Our target was MmeI, a type IIL restriction-modification enzyme from Acinetobacter, an enzyme that both cuts and methylates DNA. The stretch we worked with may be only one domain of it.

Target sequence: MFFQHTSALTKSELEELSNLAFEILSIRENDSSKSLADLYSKATMPNDLRNAHIKLDKYVDSIYQKKSQKQINSDECRLSILSFLYNKMSIEG

The binder was a nanobody, a single antibody domain that reaches its target mostly through three loops, CDR1, CDR2 and CDR3. This was the first baseline.

Starting design: QVQLQESGGGLVQAGGSLRLSCAASGNSRYLNALGWYRQAPGKEREFVAAISRKQNTLYADSVKGRFTISRDNAKNTVYLQMNSLKPEDTAVYYCASPSRDYWGQGTQVTVSS

Co-folded model of the target and the binder:
């Protein structure tokens, strides 16, 4: 299921989200010895993967803060981010 | 720690081609992906392209179809083949990690009309 794409995000914000997602995906695919469950387990998550997620989370928080200051609807912003990241990071079954 | 060294910049006429190289060394854990960014005078740095160790690529819309990023894992070297160059491609091109914790010194690309 895809969320509706909105214009709540700027071109530069979408590009930065793409970069941060690309880093995460690159780390996940590079370690063929670990399952996805192992990569995201608290006990076995690699430090570089954890750090890449922290960077993405901080950037997402900064988008939310900027949009709140401009009185852009927070639900619209959240849905735009989730829809975009879902498209970039969906896992093929 | 990671070190990145760019080369291959220069002056070229519009419509021409250049190939940039980025030699990377250091902790291979931080070299899972490398990319190119550029900065024109008076503008913010902008993303150009990135490539993972597994050869997956990401391109900015402004360069799709004209630029090709590639990677030789044995040499730890990333390349940017730039074709159909335009004056607006004029910038300093930086090799960097996607997290931008590590940057090279930059190489100047100047495209004359």
């Amino acid at each position: 299921m895809f969320f509706q794409h909105t214009s709540a995000l700027t071109k530069s914000e979408l590009e930065e989200l793409s970069n941060l997602a690309f880093e995460i995906l690159s780390i996940r695919e590079n370690d063929s010895s670990k399952s996805l469950a192992d990569l995201y387990s608290k006990a076995t998550m690699p430090n570089d993967l954890r750090n890449a997620h922290i960077k993405l989370d901080k950037y997402v928080d900064s988008i939310y803060q900027k949009k709140s200051q401009k009185q852009i609807n927070s639900d619209e912003c959240r849905l735009s981010i989730l829809s975009f990241l879902y498209n970039k990071m969906s896992i093929e079954g | 720690q990671v070190q990145l060294q760019e080369s291959g910049g220069g002056l070229v006429q519009a419509g021409g081609s250049l190939r940039l190289s980025c030699a990377a060394s250091g902790n291979s854990r931080y070299l899972n992906a490398l990319g190119w960014y550029r900065q024109a005078p008076g503008k913010e740095r902008e993303f150009v392209a990135a490539i993972s160790r597994k050869q997956n690529t990401l391109y900015a819309d402004s360069v799709k179809g004209r630029f090709t990023i590639s990677r030789d894992n044995a040499k730890n070297t990333v390349y940017l083949q730039m074709n159909s160059l335009k004056p607006e491609d004029t910038a300093v091109y930086y090799c960097a990690s996607p997290s931008r914790d590590y940057w090279g010194q930059g190489t100047q690309v100047t495209v004359s009309s």

Residues are numbered straight along each chain, not by an antibody scheme. Everything here was computed, not measured: the structures are models, and so is every verdict on whether a change helps, hurts or leaves binding alone.

In its modelled pose, the starting design sat on a helical face of the target. At the middle was the target's F22, with the binder's A33, A50, S52 and L58 packed around it. Around that greasy spot the surface was polar and largely acidic. The binder's S52 and N56 hydrogen-bonded to the target's E29, its R29 paired with D48, and its R100 paired with E16. The binder's D101 formed a salt bridge with K55, a lone positive charge among those acids.

## Step 1: positions 28 and 58

The changes were S to T at position 28, in CDR1, and L to K at position 58, at the end of CDR2. S28 had no steady contact with the target. L58 packed on the target's S18 and F22.

The pair is predicted to boost binding, and it became the new baseline. T28 still touched nothing steadily. K58 kept the packing on S18 and F22 and added hydrogen bonds to S18 and N19. The likely reason is polarity: lysine can hydrogen-bond to those polar neighbours, and leucine's side chain cannot.

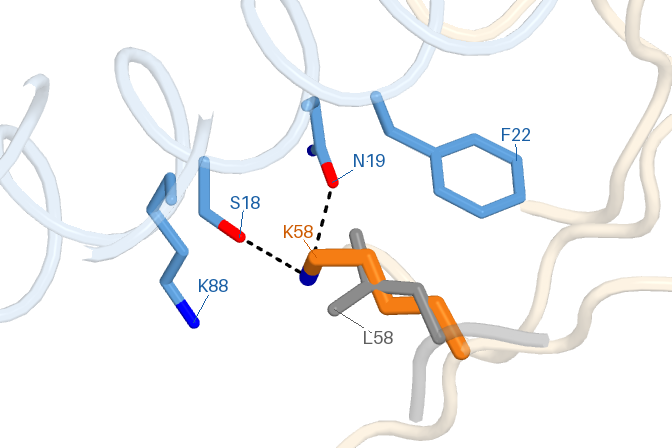
L58K at the binder's CDR2, near target residues S18, N19 and F22, with the old side chain in gray, the new one in orange and the target's residues in blue. Throughout, dashed lines are the polar contacts of just the one model drawn; the discussion ignores those that don't recur across predictions.

## Step 2: positions 52 and 98

Next came S to T at position 52, in CDR2, and P to N at position 98, in CDR3. S52 packed on the target's F22 and S26 and hydrogen-bonded to E29. P98 packed on N19.

Computed binding held level, so the baseline stayed as it was. T52 kept the hydrogen bond to E29, and N98 picked up hydrogen bonds to N19 and E23. Elsewhere, the binder's N32 lost its hydrogen bond to D48 and its packing on I27. Those gains and losses may simply have offset each other.

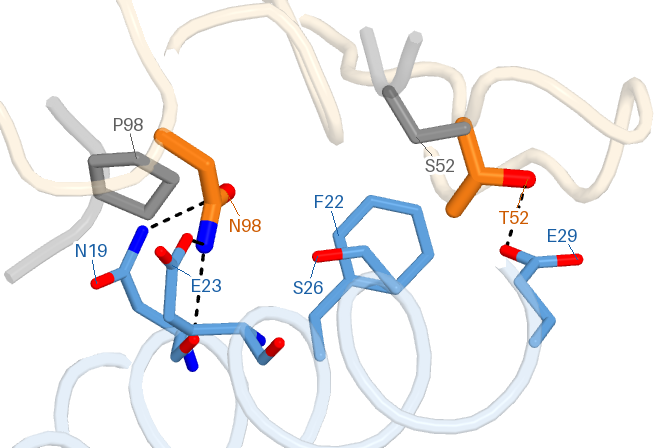
S52T and P98N on the binder, with target residues N19, F22, E23, S26 and E29.

## Step 3: positions 52 and 58

Here S went to V at position 52 and K to N at position 58. In the baseline, S52 packed on F22 and S26 and hydrogen-bonded to E29, while K58 hydrogen-bonded to S18 and N19 and packed on S18 and F22.

This was a far poorer predicted binder, and the baseline stood. The model could not settle on a binding pose, so there are no new contacts to trust. One plausible factor is that valine has no hydroxyl to offer E29, whereas the threonine of step 2 did. The shorter N58 may have contributed too, and the pair doesn't separate them.

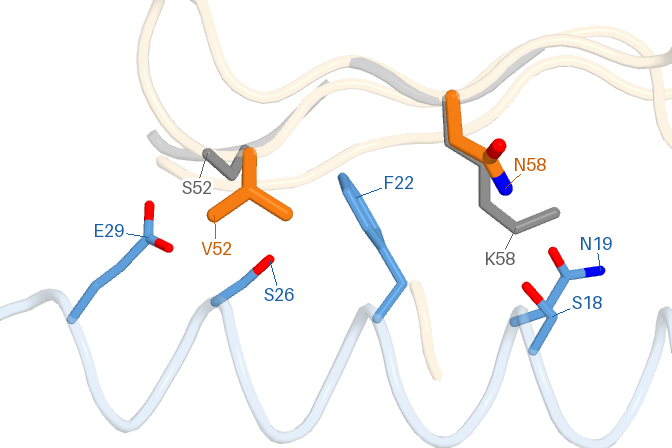
S52V and K58N laid onto the earlier design's pose, near target residues S18, N19, F22, S26 and E29.

## Step 4: positions 30 and 101

The changes were Y to G at position 30, in CDR1, and D to T at position 101, in CDR3. Y30 made no steady contact. D101 packed on the target's K55 and formed a salt bridge with it, though it also sat close to the like-charged E23.

The pair is predicted to diminish binding, so neither change was kept. G30 also touched nothing steadily, and T101 only grazed K55. Threonine carries no charge, so the lost salt bridge is the likeliest cause.

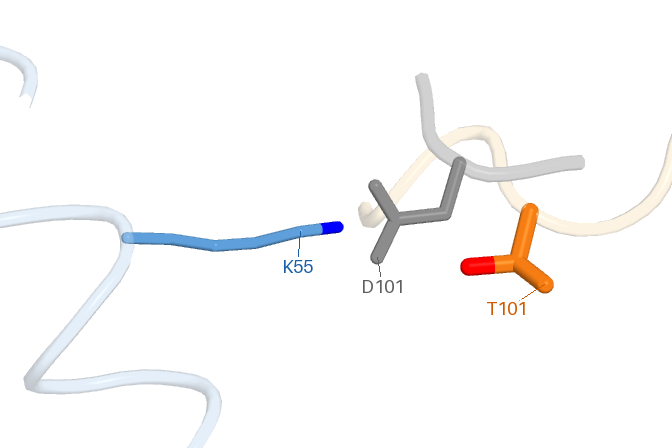
D101T in the binder's CDR3, beside the target's K55.

## Step 5: positions 50 and 51

Two neighbours in CDR2 changed together: A to P at position 50 and I to P at position 51. A50 packed on the target's F22, and I51 only skimmed it.

Computed binding went down sharply, and the baseline was unchanged. Again no reliable pose emerged. Proline is rigid and restricts the backbone, so two in a row may have bent the loop out of shape.

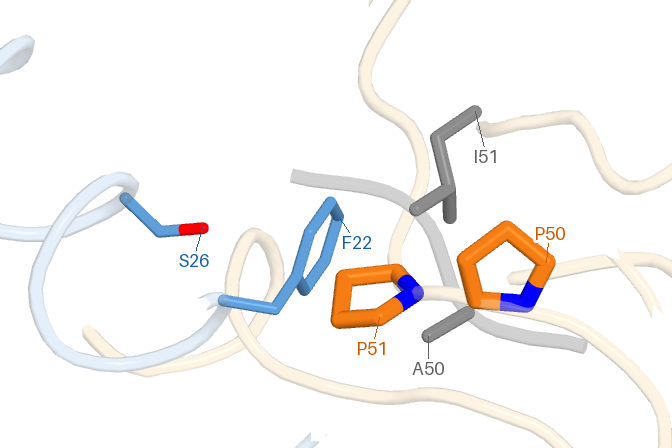
A50P and I51P laid onto the earlier design's pose, near target residues F22 and S26.

## Step 6: positions 98 and 100

In CDR3, P went to V at position 98 and R to L at position 100. P98 packed on the target's N19, and R100 formed a salt bridge with E16.

The result is predicted to bind about as well as the baseline, which was kept. V98 packed on N19 just as proline had. L100 hardly met E16, so that salt bridge was gone, and the binder's S99 lost its hydrogen bonds to E23. A33 gained one to E23 through its backbone. The contacts don't fully explain why losing a charge pair cost so little.

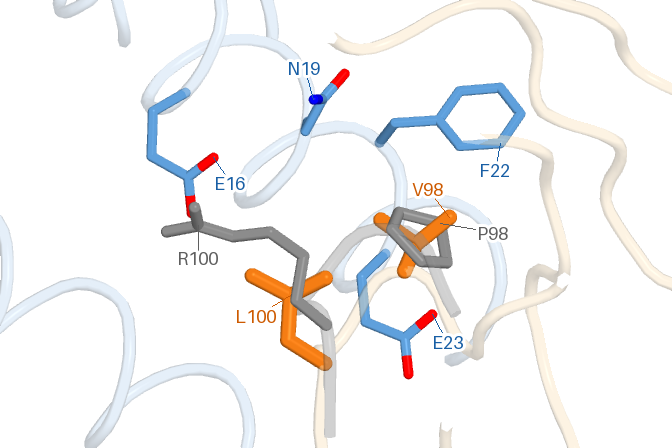
P98V and R100L in the binder's CDR3, with target residues E16, N19, F22 and E23.

## Step 7: positions 56 and 97

This step took N to Y at position 56, in CDR2, and S to Q at position 97, at the start of CDR3. N56 hydrogen-bonded to the target's E29. S97 lay at the edge of E23, with little real contact.

The double change is predicted to impair binding severely, and it was dropped. Y56 made only slight contact with F22 and E29, and Q97 had no steady contact. The bulky tyrosine did not replace asparagine's hydrogen bond, which may be part of the loss. The binder's Y37 also lost its hydrogen bond to N19.

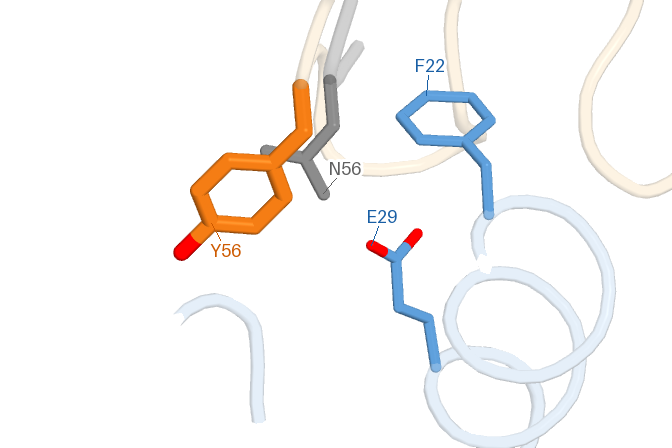
N56Y in the binder's CDR2, near target residues F22 and E29.

## Step 8: positions 52 and 56

The changes were S to L at position 52 and N to D at position 56. Both old residues hydrogen-bonded to the target's E29, and S52 also packed on F22 and S26.

This was a much poorer predicted binder, and the baseline carried on. The model gave no pose worth reading. Charge offers a likely reason: D56 would put a negative side chain near the negative E29, while L52 could not hydrogen-bond to it.

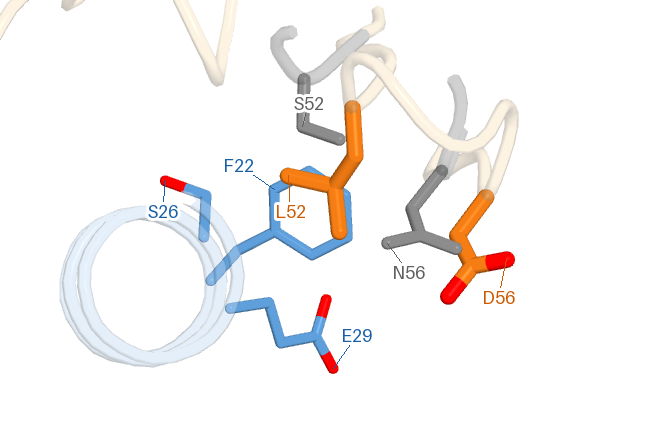
S52L and N56D in the binder's CDR2, near target residues F22, S26 and E29.

## Step 9: positions 30 and 50

Y went to W at position 30, and A to P at position 50. Y30 still had no steady contact, and A50 packed on the target's F22.

Computed binding fell a long way, so the baseline was retained. This time there was a pose to read: W30 packed on D48, and P50 still packed on F22. Yet Y37 lost its hydrogen bond to N19, and K54 its packing on N30. Proline's stiffness may again have disturbed the loop, although W30 came along with it.

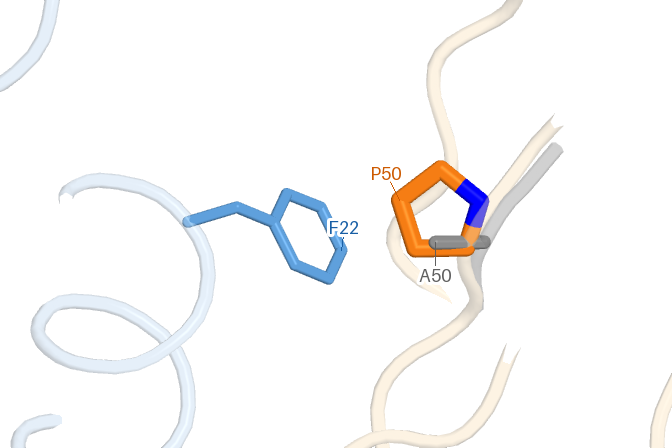
A50P in the binder's CDR2, against the target's F22.

## Step 10: positions 30 and 99

Here Y went to G at position 30, and S to N at position 99, in CDR3. Y30 made no steady contact. S99 hydrogen-bonded to the target's E23 and K55 and packed on K55.

The pair is a better predicted binder, and both changes entered the baseline. G30 touched nothing steadily. N99 packed on E23 and K55 and hydrogen-bonded to K55 through its backbone, while R100 gained packing on E16. But N32 lost its hydrogen bond to D48. Contacts were traded more than added, so they don't explain the gain, and neither change can claim it alone.

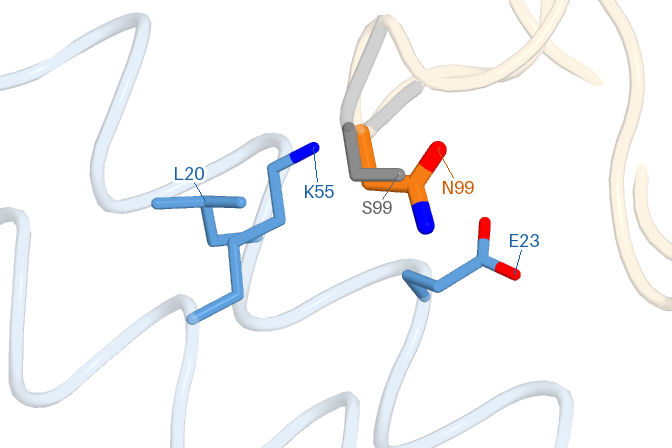
S99N in the binder's CDR3, near target residues L20, E23 and K55.

## Step 11: positions 33 and 100

The changes were A to I at position 33, in CDR1, and R to S at position 100. A33 packed on the target's F22. R100 packed on E16 and formed a salt bridge with it.

This is predicted to impair binding badly, and the baseline stood. I33 packed on F22 and E23, but neighbouring N32 lost its contacts with S26 and I27 and its hydrogen bond to N30. S100 reached nothing steadily. The larger isoleucine may have crowded N32 out of place; the lost charge pair could also have mattered.

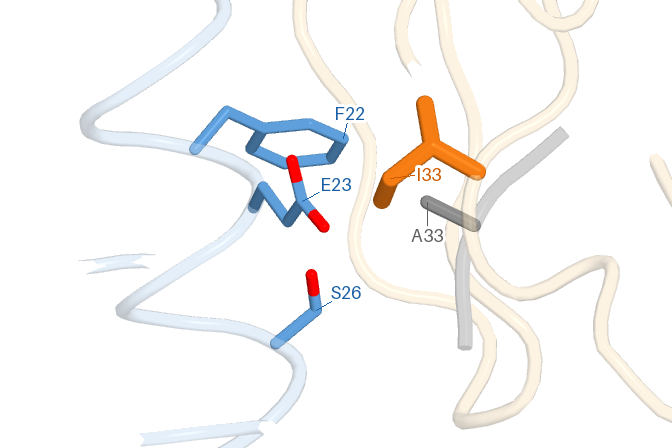
A33I in the binder's CDR1, near target residues F22, E23 and S26.

## Step 12: positions 32 and 100

N went to I at position 32, in CDR1, and R to G at position 100. N32 packed on the target's S26 and I27 and hydrogen-bonded to N30. R100 still held E16.

Computed binding went down, and neither change was carried forward. I32 packed on S26, I27 and N30, but its side chain cannot hydrogen-bond. G100 made no steady contact. The loss of polar and charged links on both sides is a reasonable explanation.

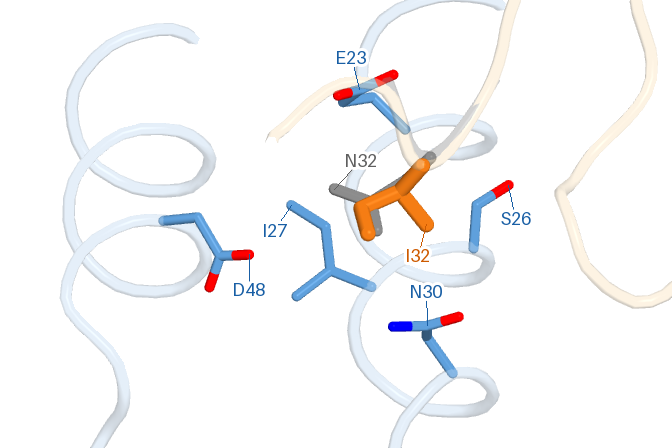
N32I in the binder's CDR1, near target residues E23, S26, I27, N30 and D48.

## Step 13: positions 54 and 99

This time K went to R at position 54, in CDR2, and N to H at position 99. K54 packed on the target's E29. N99 packed on E23 and K55, with a backbone hydrogen bond to K55.

The variant is a poorer predicted binder, so the baseline remained. R54 packed on E29 as lysine had. H99 kept the backbone bond and packed on L20 and K55, but left E23. S52 also lost its packing on F22, and Y37 its hydrogen bond to N19. The contacts don't show which change was to blame.

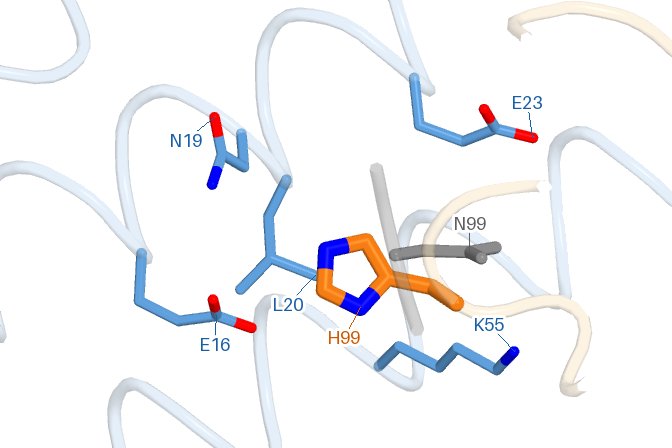
N99H in the binder's CDR3, near target residues E16, N19, L20, E23 and K55.

## Step 14: positions 32 and 56

The changes were N to Y at position 32 and N to R at position 56. N32 packed on the target's S26 and I27 and hydrogen-bonded to N30. N56 hydrogen-bonded to E29.

Together they are predicted to improve binding, and they formed the new baseline. Y32 packed on S26, I27, N30 and D48 and hydrogen-bonded to D48. R56 formed a salt bridge with E29, hydrogen-bonded to S26, and packed on F22 and L25. Both new side chains are larger and reached more of the target, which probably helped, though their shares can't be separated.

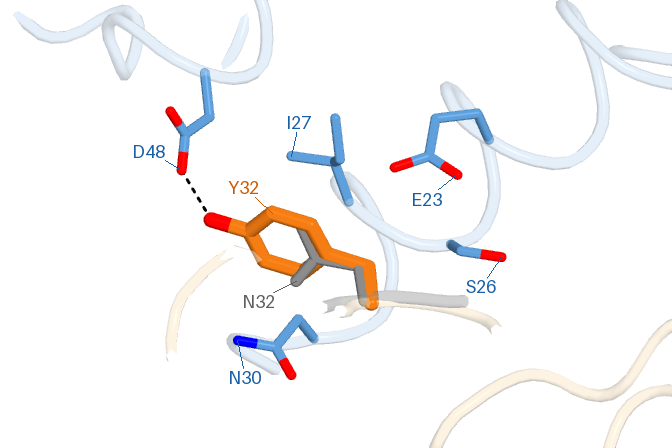
N32Y in the binder's CDR1, near target residues E23, S26, I27, N30 and D48.

## Step 15: positions 99 and 101

In CDR3, N went to S at position 99 and D to T at position 101. N99 packed on the target's E23 and hydrogen-bonded to K55 through its backbone. D101 formed a salt bridge with K55.

Predicted binding was essentially unchanged, and the baseline was kept. S99 packed on E23 and hydrogen-bonded to it. T101 hydrogen-bonded to K55, a firmer contact than it managed in step 4. That surviving polar link may be why the lost charge mattered less here.

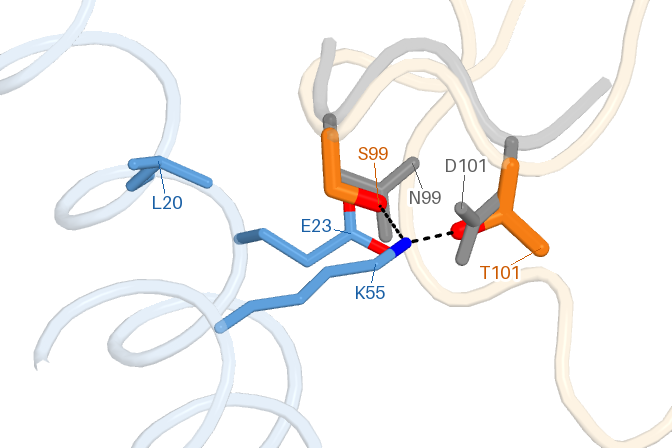
N99S and D101T in the binder's CDR3, near target residues L20, E23 and K55.

## Step 16: positions 51 and 101

I went to M at position 51, in CDR2, and D to K at position 101. I51 only brushed the target's F22, and D101 held its salt bridge with K55.

The pair is predicted to diminish binding, and the baseline was untouched. M51 met F22 no more firmly. K101 had no steady contact, and the binder's R100 now sat close to the like-charged K55. Reversing the charge at 101 probably swapped attraction for repulsion.

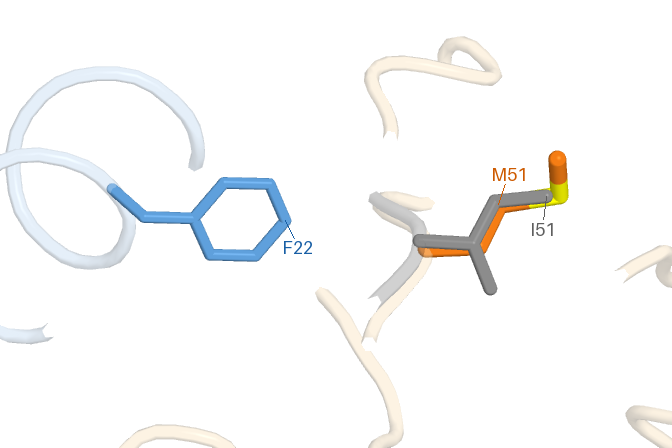
I51M in the binder's CDR2, near the target's F22.

## Step 17: positions 32 and 58

Y went to T at position 32, and K to R at position 58. Y32 packed on the target's S26, I27, N30 and D48 and hydrogen-bonded to D48. K58 formed a salt bridge with E15, hydrogen-bonded to S18 and N19, and packed on S18 and F22.

Computed binding dropped, and the baseline stayed. T32 lost D48 altogether. R58 packed on S18, N19 and F22 and hydrogen-bonded to N19, but no longer paired with E15. Threonine's smaller size probably cost some contact; arginine keeps lysine's charge, so charge alone doesn't explain the change at 58.

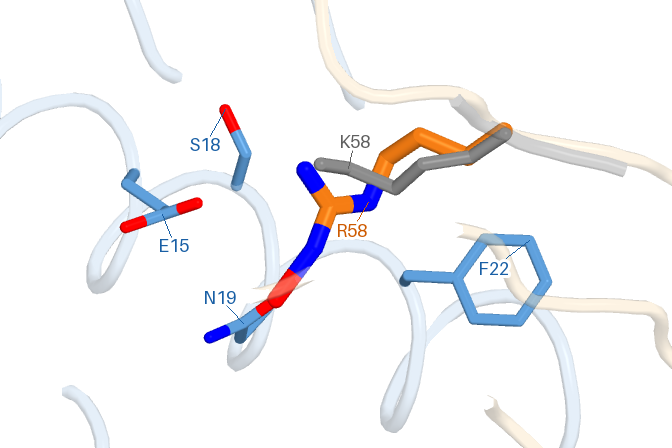
K58R in the binder's CDR2, near target residues E15, S18, N19 and F22.

## Where the design ended up

The best design overall was the baseline set at step 14. It carries T28, G30, Y32, R56, K58 and N99, and is predicted to bind far better than the starting design.

Final design: QVQLQESGGGLVQAGGSLRLSCAASGNTRGLYALGWYRQAPGKEREFVAAISRKQRTKYADSVKGRFTISRDNAKNTVYLQMNSLKPEDTAVYYCASPNRDYWGQGTQVTVSS

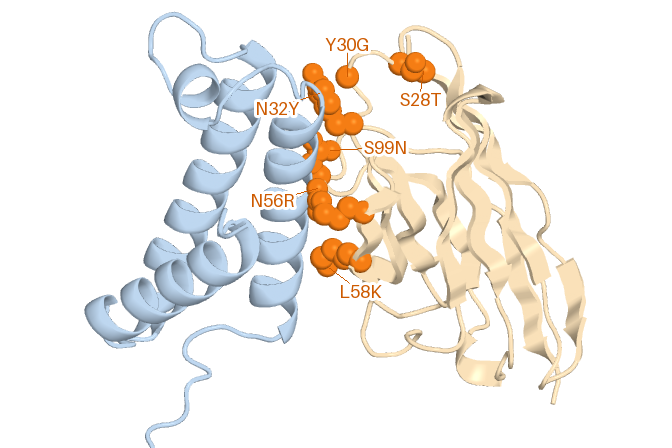
The whole final complex, with the target in pale blue, the binder in pale orange, and the side chains that differ from the start as orange spheres.

## What this target wants from a binder

The predictions favor a small, snug centre on the target's F22, ringed by polar and charged side chains. At the centre, alanine at 33 and 50 fits. Proline at 50 came with large predicted losses both times, and isoleucine at 33 with another, though always alongside a second change.

At 52, a small side chain with a hydroxyl suits E29: serine and threonine were level, while valine and leucine appeared only in variants that fell far behind. At 56, arginine looks best placed, facing E29 and S26; tyrosine and aspartate there both came with large losses. At 58, lysine is favored beside E15, S18 and N19, over leucine, asparagine and arginine. At 32, tyrosine reaches D48, and the predictions favor it over asparagine, isoleucine and threonine.

In CDR3, position 101 should answer K55. Aspartate does so with its charge, threonine sometimes managed with a hydrogen bond, and lysine is best avoided. Arginine at 100 pairs with E16, but leucine did as well in one pairing, so that contact looks useful rather than essential. Position 98 tolerated proline, asparagine and valine. Asparagine or serine can serve at 99, with histidine less promising.

Most changes came in pairs, so these single-position lessons remain inferences, and whether any of these designs truly binds is unknown.